Substitutions in a minibinder against 8-oxo-dGTP diphosphatase

The target is 8-oxo-dGTP diphosphatase from an Acidobacteriota bacterium.

Target sequence: MTQAEIVVALIVNVEGRFLFQKRHALNPVMPNLWELPGGKKESDETSLEGVKREVLEELGISGLDWEPILPSLEPQQGEGRFLGLYRTRFEGTFITSLSWGWFTAAEALRLQLPDLTRELISDLLPGT

Starting binder sequence: FLDDPANRAEFARLLKKFFGMTLEEALADPEEFKRKYIALKAYMRINGKDGAARAEFDYYANR

Here is the predicted structure of the unmutated complex.
């Protein structure tokens, strides 16, 4: 595979907090770290369709209005790894097998996060 | 990040490649520049020498 894209979801509640999930302790990759919902965009879908699908699969929610946070770097011919980042507002219940929590950006930066995720949250945070 | 000449040169190249802009042109709209900056920095992290960022990407891509 010469090109791949992941899509990552910033789900924000009415209090302005972001939904994070905690990886299983037995996860072979970075166990016990907190993460945002998301996954791989499939070749037969848009980035928007991908984030909707991943959130439905992971949390059982749909019918949300999504907006892109970052300008698209696609379509690009050739090799590369690309990131789509989308935001939605959600209030309600969802279904997950993972531990989860609602955090402000400041609270999230105190969690054990993977490096790229930490950088994205820090860059998007106004001020401290 | 951009105070490193290698990062700055690659960032400028990618800015032109993906957005058709010079750095000076992009900075004329600071709010939009911030979004482009975040997007291009993430791209450089994932596609460059940063093994942790690449591993994080691969985790999402394989789940």
């Amino acid at each position: 595979m010469t090109q791949a894209e992941i899509v990552v979801a910033l789900i924000v509640n009415v209090e302005g907090r972001f939904l994070f999930q905690k990886r299983h302790a037995l996860n072979p990759v970075m166990p016990n770290l907190w993460e945002l919902p998301g996954g791989k965009k499939e070749s037969d879908e848009t980035s928007l369709e991908g984030v909707k699908r991943e959130v439905l699969e992971e949390l059982g929610i749909s019918g949300l209005d999504w907006e892109p946070i970052l300008p698209s770097l696609e379509p690009q011919q050739g090799e590369g790894r690309f990131l789509g980042l989308y935001r939605t507002r959600f209030e309600g219940t969802f279904i997950t097998s993972l531990s989860w929590g609602w955090f402000t950006a400041a609270e999230a930066l105190r969690l054990q996060l993977p490096d790229l995720t930490r950088e994205l949250i820090s860059d998007l945070l106004p001020g401290t | 990040f951009l105070d490193d000449p290698a990062n700055r040169a690659e960032f400028a190249r990618l800015l032109k490649k993906f957005f058709g802009m010079t750095l000076e042109e992009a900075l004329a709209d600071p709010e939009e520049f911030k979004r482009k900056y975040i997007a291009l920095k993430a791209y450089m992290r994932i596609n460059g020498k940063d093994g942790a960022a690449r591993a994080e990407f691969d985790y999402y891509a394989n789940r």

All structures and effects described here are computed, and none has been measured in an experiment.

1. The first variant makes the binder substitutions K34R and A55K, and it ranks about level with the starting sequence, which remains the parent. In helix 3, K34 only grazes target D123 and L124, whereas arginine hydrogen bonds to their backbone and rests against target P126. Binder K41 meanwhile loses its salt bridge to target E119, which may offset this. Position 55 in helix 4 only brushes target M30 with either side chain.

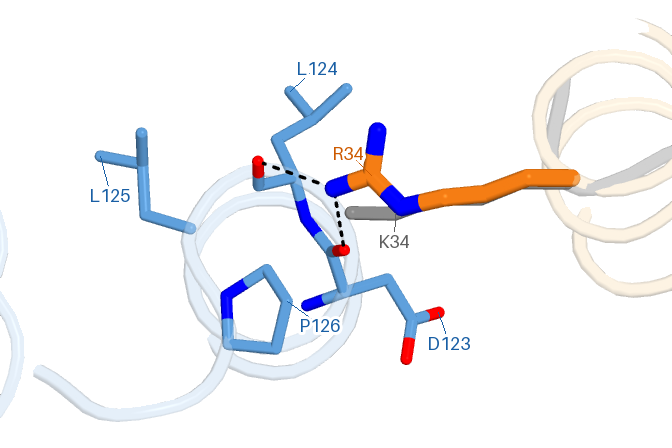
Binder K34R beside target D123, L124, L125 and P126, with the old side chain in gray, the new one in orange and target residues in blue. The close-ups each come from a single predicted structure, whose polar contacts are dashed; the text follows the consensus of the predictions, so the two can differ.

2. With A39L and R54D, the predicted effect is neutral. Leucine in helix 3 keeps the alanine's contacts with target L70 and P71 and also reaches L73. In helix 4, aspartate forms a salt bridge with target R81, where arginine had put like charges together. Both changes look favorable, but packing is rearranged elsewhere, with binder F18 leaving target F82 and binder L40 leaving target L73, so gains and losses may cancel.

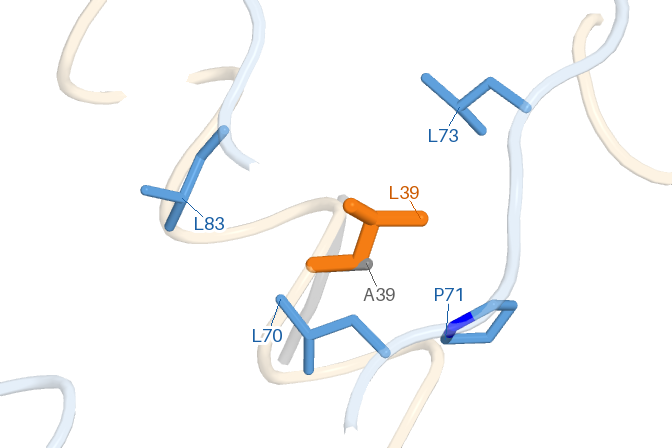
Binder A39L with target L70, P71, L73 and L83.

3. K17L together with A61E leaves the ranking essentially unchanged. Leucine in helix 1 meets target Q77, where lysine had no lasting partner, and glutamate in helix 4 lies against target K40, which alanine hardly reached. The salt bridge from binder D58 to target R81 disappears, as does the packing of binder Y59 against target N27.

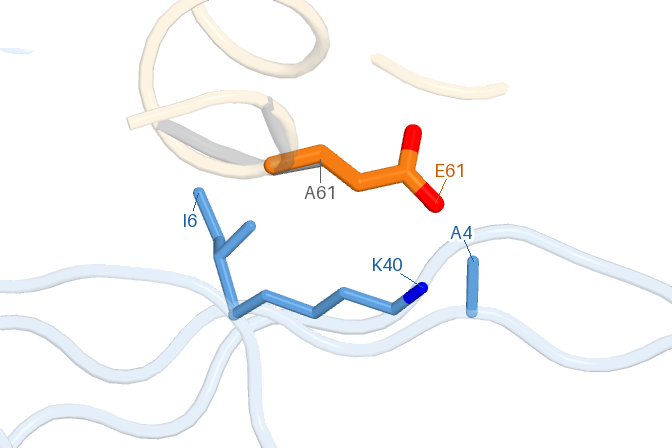
Binder A61E near target A4, I6 and K40.

4. The variant with R35Q and A61Q ranks about the same as the parent sequence. Both positions start with only glancing contacts. Binder Q35 in helix 3 now sits against target P71, while binder Q61 hydrogen bonds to the backbone of target E5 and contacts target I6 and K40. Binder D58 and Y59 give up the same interactions as in variant 3, so a longer residue at 61 may simply trade contacts.

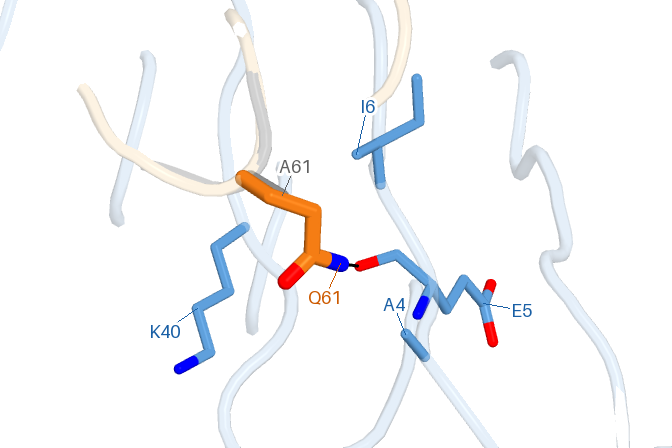
Binder A61Q alongside target A4, E5, I6 and K40.

5. Combining R35D and Y43L, both in helix 3, makes no appreciable difference. Aspartate contacts target I69 and pairs with target R87, but it also approaches the negative charge of target E67. Leucine exchanges the tyrosine's contacts with target L73 and F82 for target L70, and binder F18 and F19 also pick up L70. This hydrophobic patch appears to accept more than one packing arrangement.

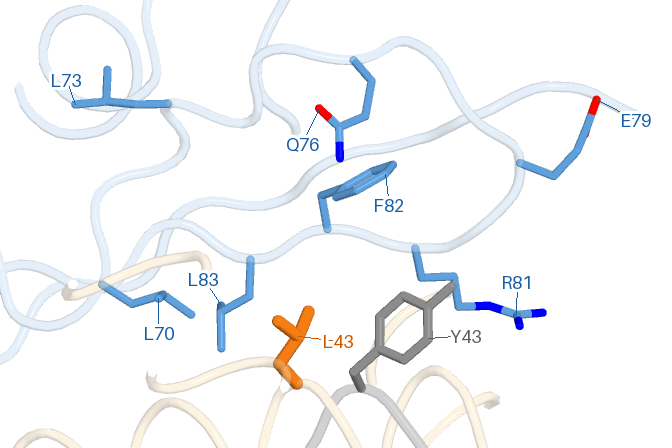
Binder Y43L among target residues including L70, L73 and F82.

6. For F18A with K36R, the predicted effect is negligible. Removing the ring from helix 1 gives up its packing against target L73 and F82, leaving alanine in only faint contact with target L73 and Q76. Position 36 in helix 3 skims target P71 either way. The F18 ring therefore seems dispensable here, although a new hydrogen bond from binder E56 to the backbone of target D115 could mask a cost.

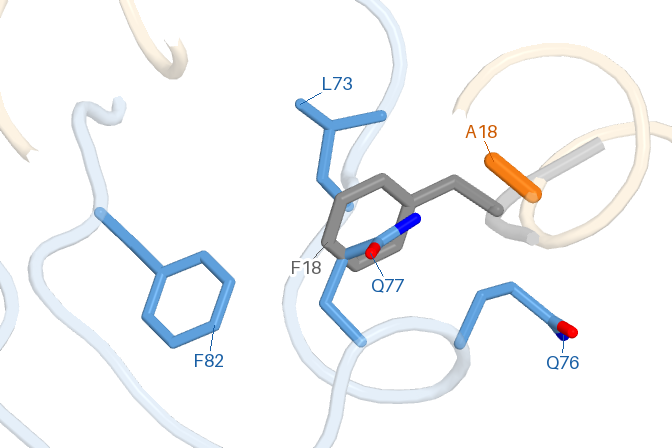
Binder F18A with target L73, Q76, Q77 and F82.

7. N47E and D58Y give a variant that ranks alongside the parent sequence. Glutamate in helix 3 preserves the asparagine's packing on target R81 and its hydrogen bond to that residue's backbone, and adds a salt bridge. Tyrosine in helix 4 replaces the aspartate's salt bridge to the same arginine with a hydrogen bond and packing. In effect, the arginine's acidic partner moves between helices, which may explain the even result.

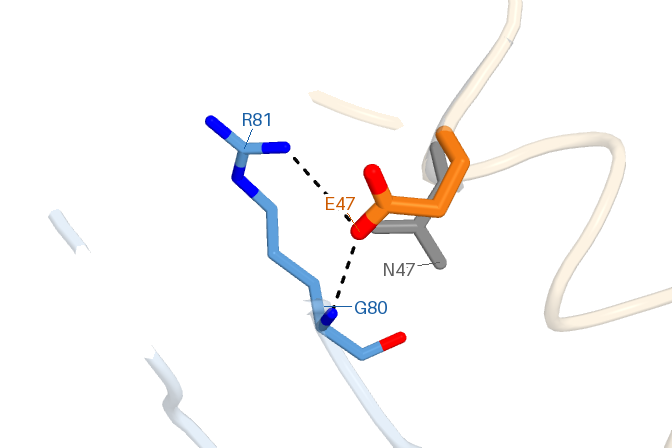
Binder N47E next to target G80 and R81.

8. The variant with N7D and F33H ranks better and becomes the parent sequence. Neither position 7 in helix 1 nor position 33 in helix 3 has a stable target contact, before or after. Elsewhere, binder R35 now lies against target I69 and hydrogen bonds to its backbone, and binder I46 shifts from target L116 to F82. An indirect effect on how the helices sit is possible, but the contacts do not establish a cause or show which substitution matters.

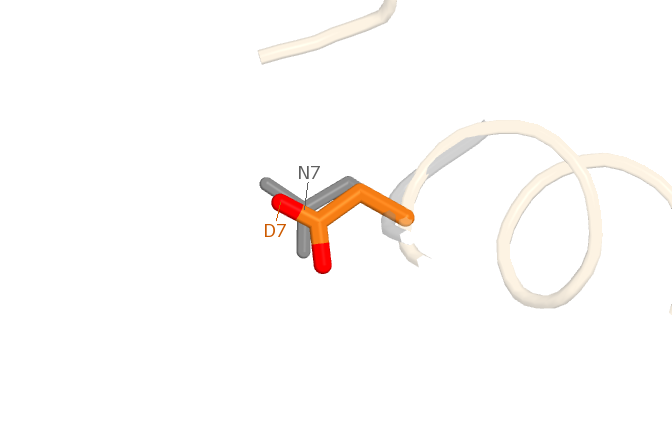
Binder N7D, with no target residue near enough to be drawn.

9. Adding A6K and K17I to the new parent sequence leaves its rank about where it is. Both lie in helix 1, and neither the old nor the new side chains engage the target consistently. The rest of the interface is unaltered, which fits the neutral result.

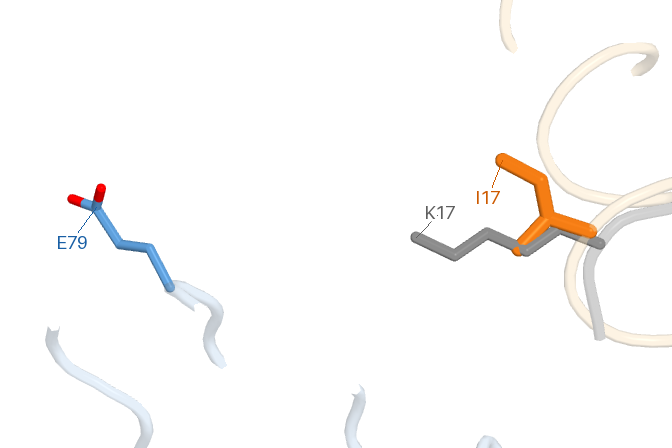
Binder K17I and target E79.

10. When K17I is paired with A52E, the predicted effect is neutral. Position 17 still has no regular partner. In helix 4, A52 is just within reach of target D115, so glutamate brings like charges together. Any repulsion is apparently mild, or is balanced by new packing between binder R45 and target L116.

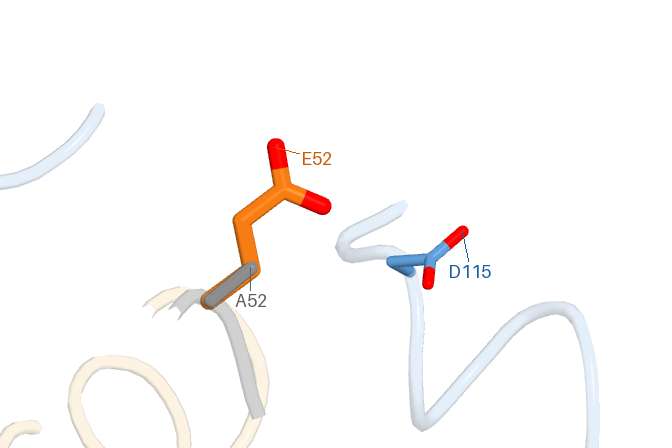
Binder A52E beside target D115.

11. With F1M and I46L, the predicted effect is positive, and both are carried into the parent sequence. Position 1, at the N terminus, makes no persistent target contact. In helix 3, I46 lay against target R81 and F82, whereas leucine lies against target R81 and L116 and hydrogen bonds to R81 through its own backbone. Binder R45 gains contact with target L116, binder N47 reaches target G80, and binder K34 hydrogen bonds to the backbone of target D123, although binder D58 loses its salt bridge. Leucine branches farther from the backbone than isoleucine and may let this helix settle more comfortably, but its effect cannot be separated from that of F1M.

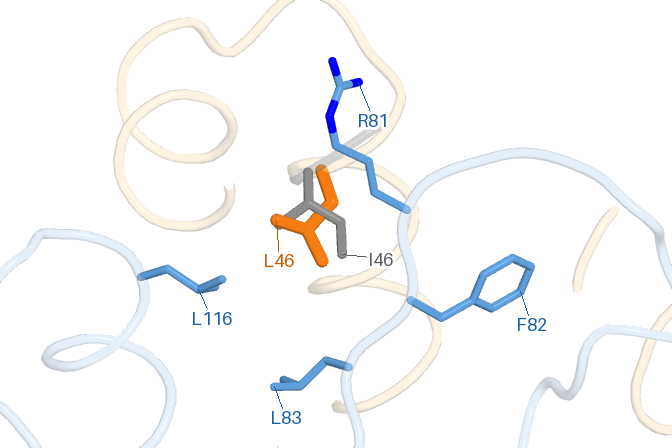
Binder I46L with target R81, F82, L83 and L116.

12. K17I and A52E return on the updated parent sequence, and the ranking hardly moves. This time isoleucine rests on target Q76, where lysine only brushed target E79. Binder E52 again sits near the like charge of target D115, and binder K34 loses its hydrogen bond to target D123. The pair offers no net benefit in either background.

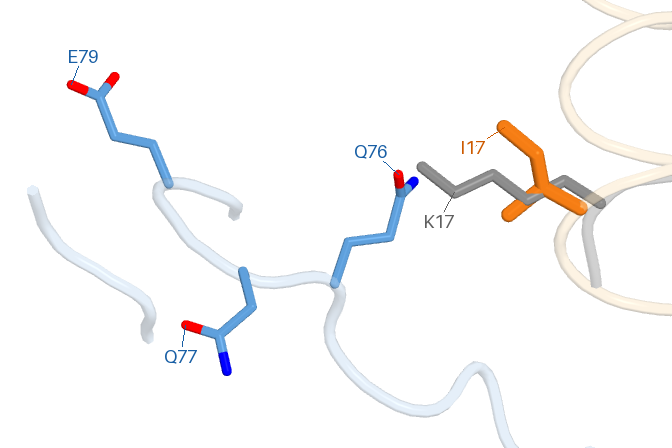
Binder K17I near target Q76, Q77 and E79.

13. The variant carrying I38L and E56F ranks worse. In helix 4, E56 hydrogen bonds to the backbone of target D115, L116 and T117 and to the T117 side chain. These residues begin a helix, where exposed backbone amides typically suit a carboxylate. Phenylalanine keeps the packing against target P114 and L116 and adds I6, but cannot make those bonds. Binder Y59 also loses its hydrogen bond to target N27. In helix 3, L38 retains target D123 and L124 but lets go of L70. Position 38 also lost that contact in variant 5 without a net penalty, so E56F is the likelier cause.

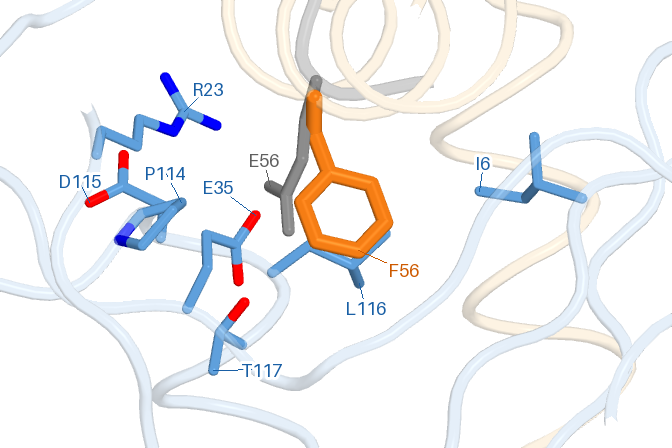
Binder E56F among target residues including I6, P114, D115, L116 and T117.

14. R45I with R63N has a negative predicted effect. Isoleucine in helix 3 still contacts target L116 and E119, but the arginine's salt bridges to target D115 and E119 are gone. At the binder's C terminus, R63 paired with target E35 and E58 and hydrogen bonded to the backbone of target G38, while the shorter, neutral asparagine only skims target E54 and E58. Each substitution removes a positive charge from an acidic site, so either or both could be responsible.

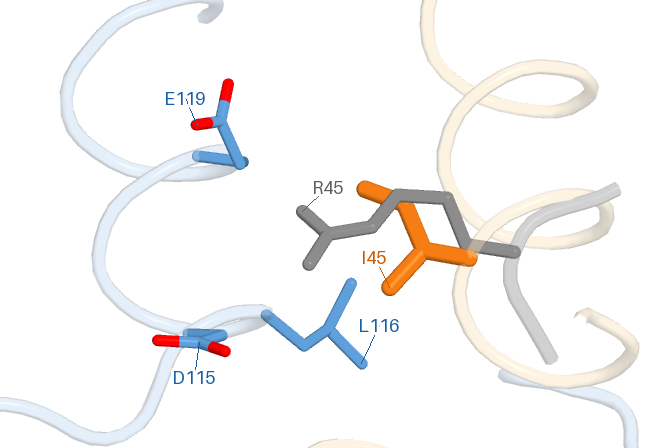
Binder R45I with target D115, L116 and E119.

15. With F19Y and R63I, the variant ranks far worse than the parent sequence. Tyrosine in helix 1 keeps the phenylalanine's packing against target P71 and L73 and adds a hydrogen bond to the P71 backbone. Isoleucine loses all of the arginine's interactions with target E35, E58 and G38, and binder Y60 comes away from target V8. Together with variant 14, this suggests that R63 is an important anchor, although a cost from the tyrosine hydroxyl cannot be excluded.

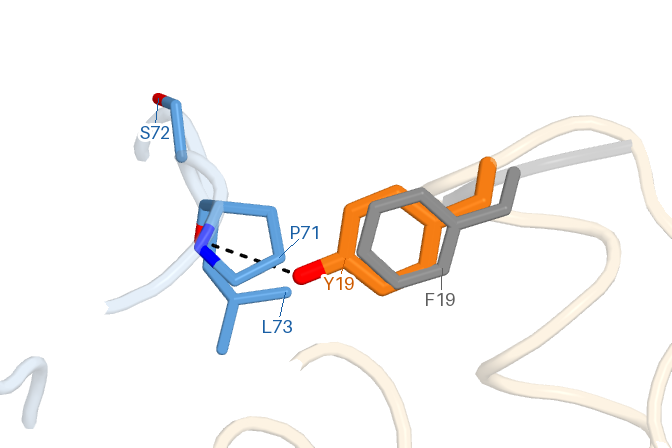
Binder F19Y beside target P71, S72 and L73.

16. For the neighboring substitutions L46M and N47F, the predicted effect is strongly negative. In the parent sequence, both positions pack against and hydrogen bond to target R81, and binder N47 also contacts target G80. Methionine retains only target L116, while phenylalanine, whose ring has no polar group, merely grazes target F82. Binder K34, Y60 and A61 lose contacts too. Releasing the target loop around R81 may unsettle the wider interface, though the share of each substitution is unknown.

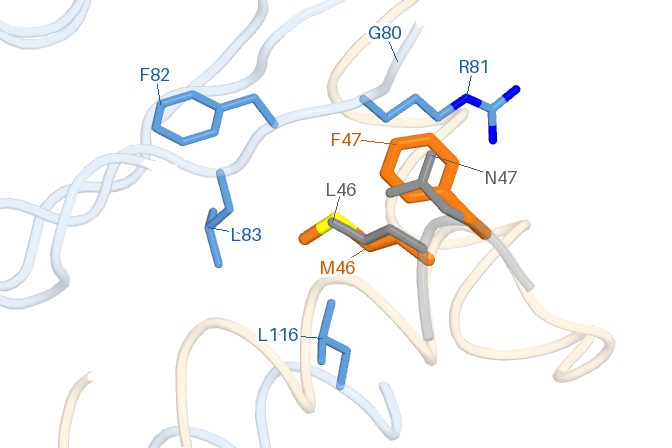
Binder L46M and N47F with target G80, R81, F82, L83 and L116.

17. K41Y and N47H produce a variant that ranks worse. In helix 3, K41 forms salt bridges with target E119 and D123, whereas tyrosine finds no stable partner. Histidine keeps the asparagine's hydrogen bond and packing with target R81 but loses target G80, and binder L46 parts from target L116. Losing the lysine's charge is a plausible cause, but the bulkier ring at 47 may contribute.

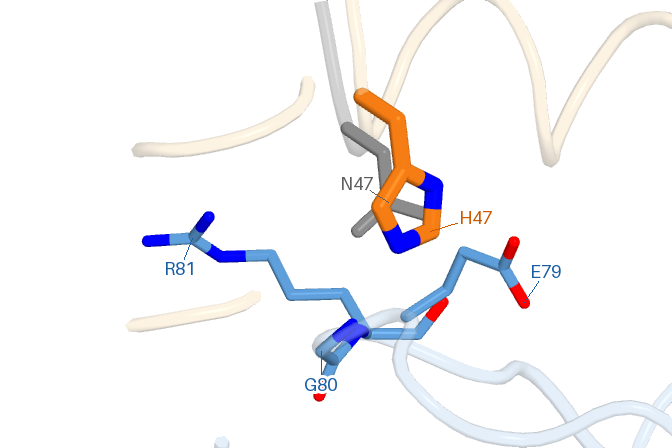
Binder N47H near target E79, G80 and R81.

The best design overall is variant 11, which carries F1M, N7D, F33H and I46L. It ranks far better than the starting sequence, and its interface is predicted with confidence.

Final binder sequence: MLDDPADRAEFARLLKKFFGMTLEEALADPEEHKRKYIALKAYMRLNGKDGAARAEFDYYANR

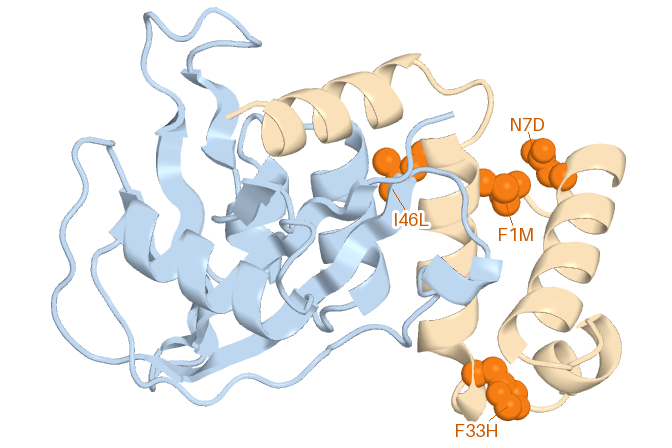
The whole final complex, with the target in pale blue, the binder in pale orange and the side chains that differ from the start as orange spheres.

The predictions favor a binder that meets this target's acidic sites with long, positively charged side chains: K41 facing target E119 and D123, R45 facing target D115 and E119, and especially R63 reaching target E35 and E58. They also favor a hydrogen bond acceptor such as glutamate at binder position 56, against the backbone of target D115 to T117. Beside target R81, the preferred binder pair is leucine at 46 and a polar residue at 47 that can bond to the target backbone, with glutamate tolerated in place of asparagine in an earlier parent. Because substitutions always come in pairs here, these assignments are inferences.

Hydrophobic and aromatic residues supply much of the remaining modelled interface. Binder F19, I38, A39, L40 and Y43 cover the target patch around L70, P71 and L73, which tolerates some repacking. Binder F57, Y59 and Y60 lie against target residues including I6, V8 and R23, but are never varied. Binder M1, D7 and H33 belong to the favored design despite having no direct contact to explain their role.

The changes to avoid, according to the predictions, are those that swap the charged or hydrogen bonding anchors for hydrophobic or aromatic side chains. Extra contacts from substitutions at binder positions 17, 34, 35, 39 and 61 bring no net predicted gain in the combinations tried.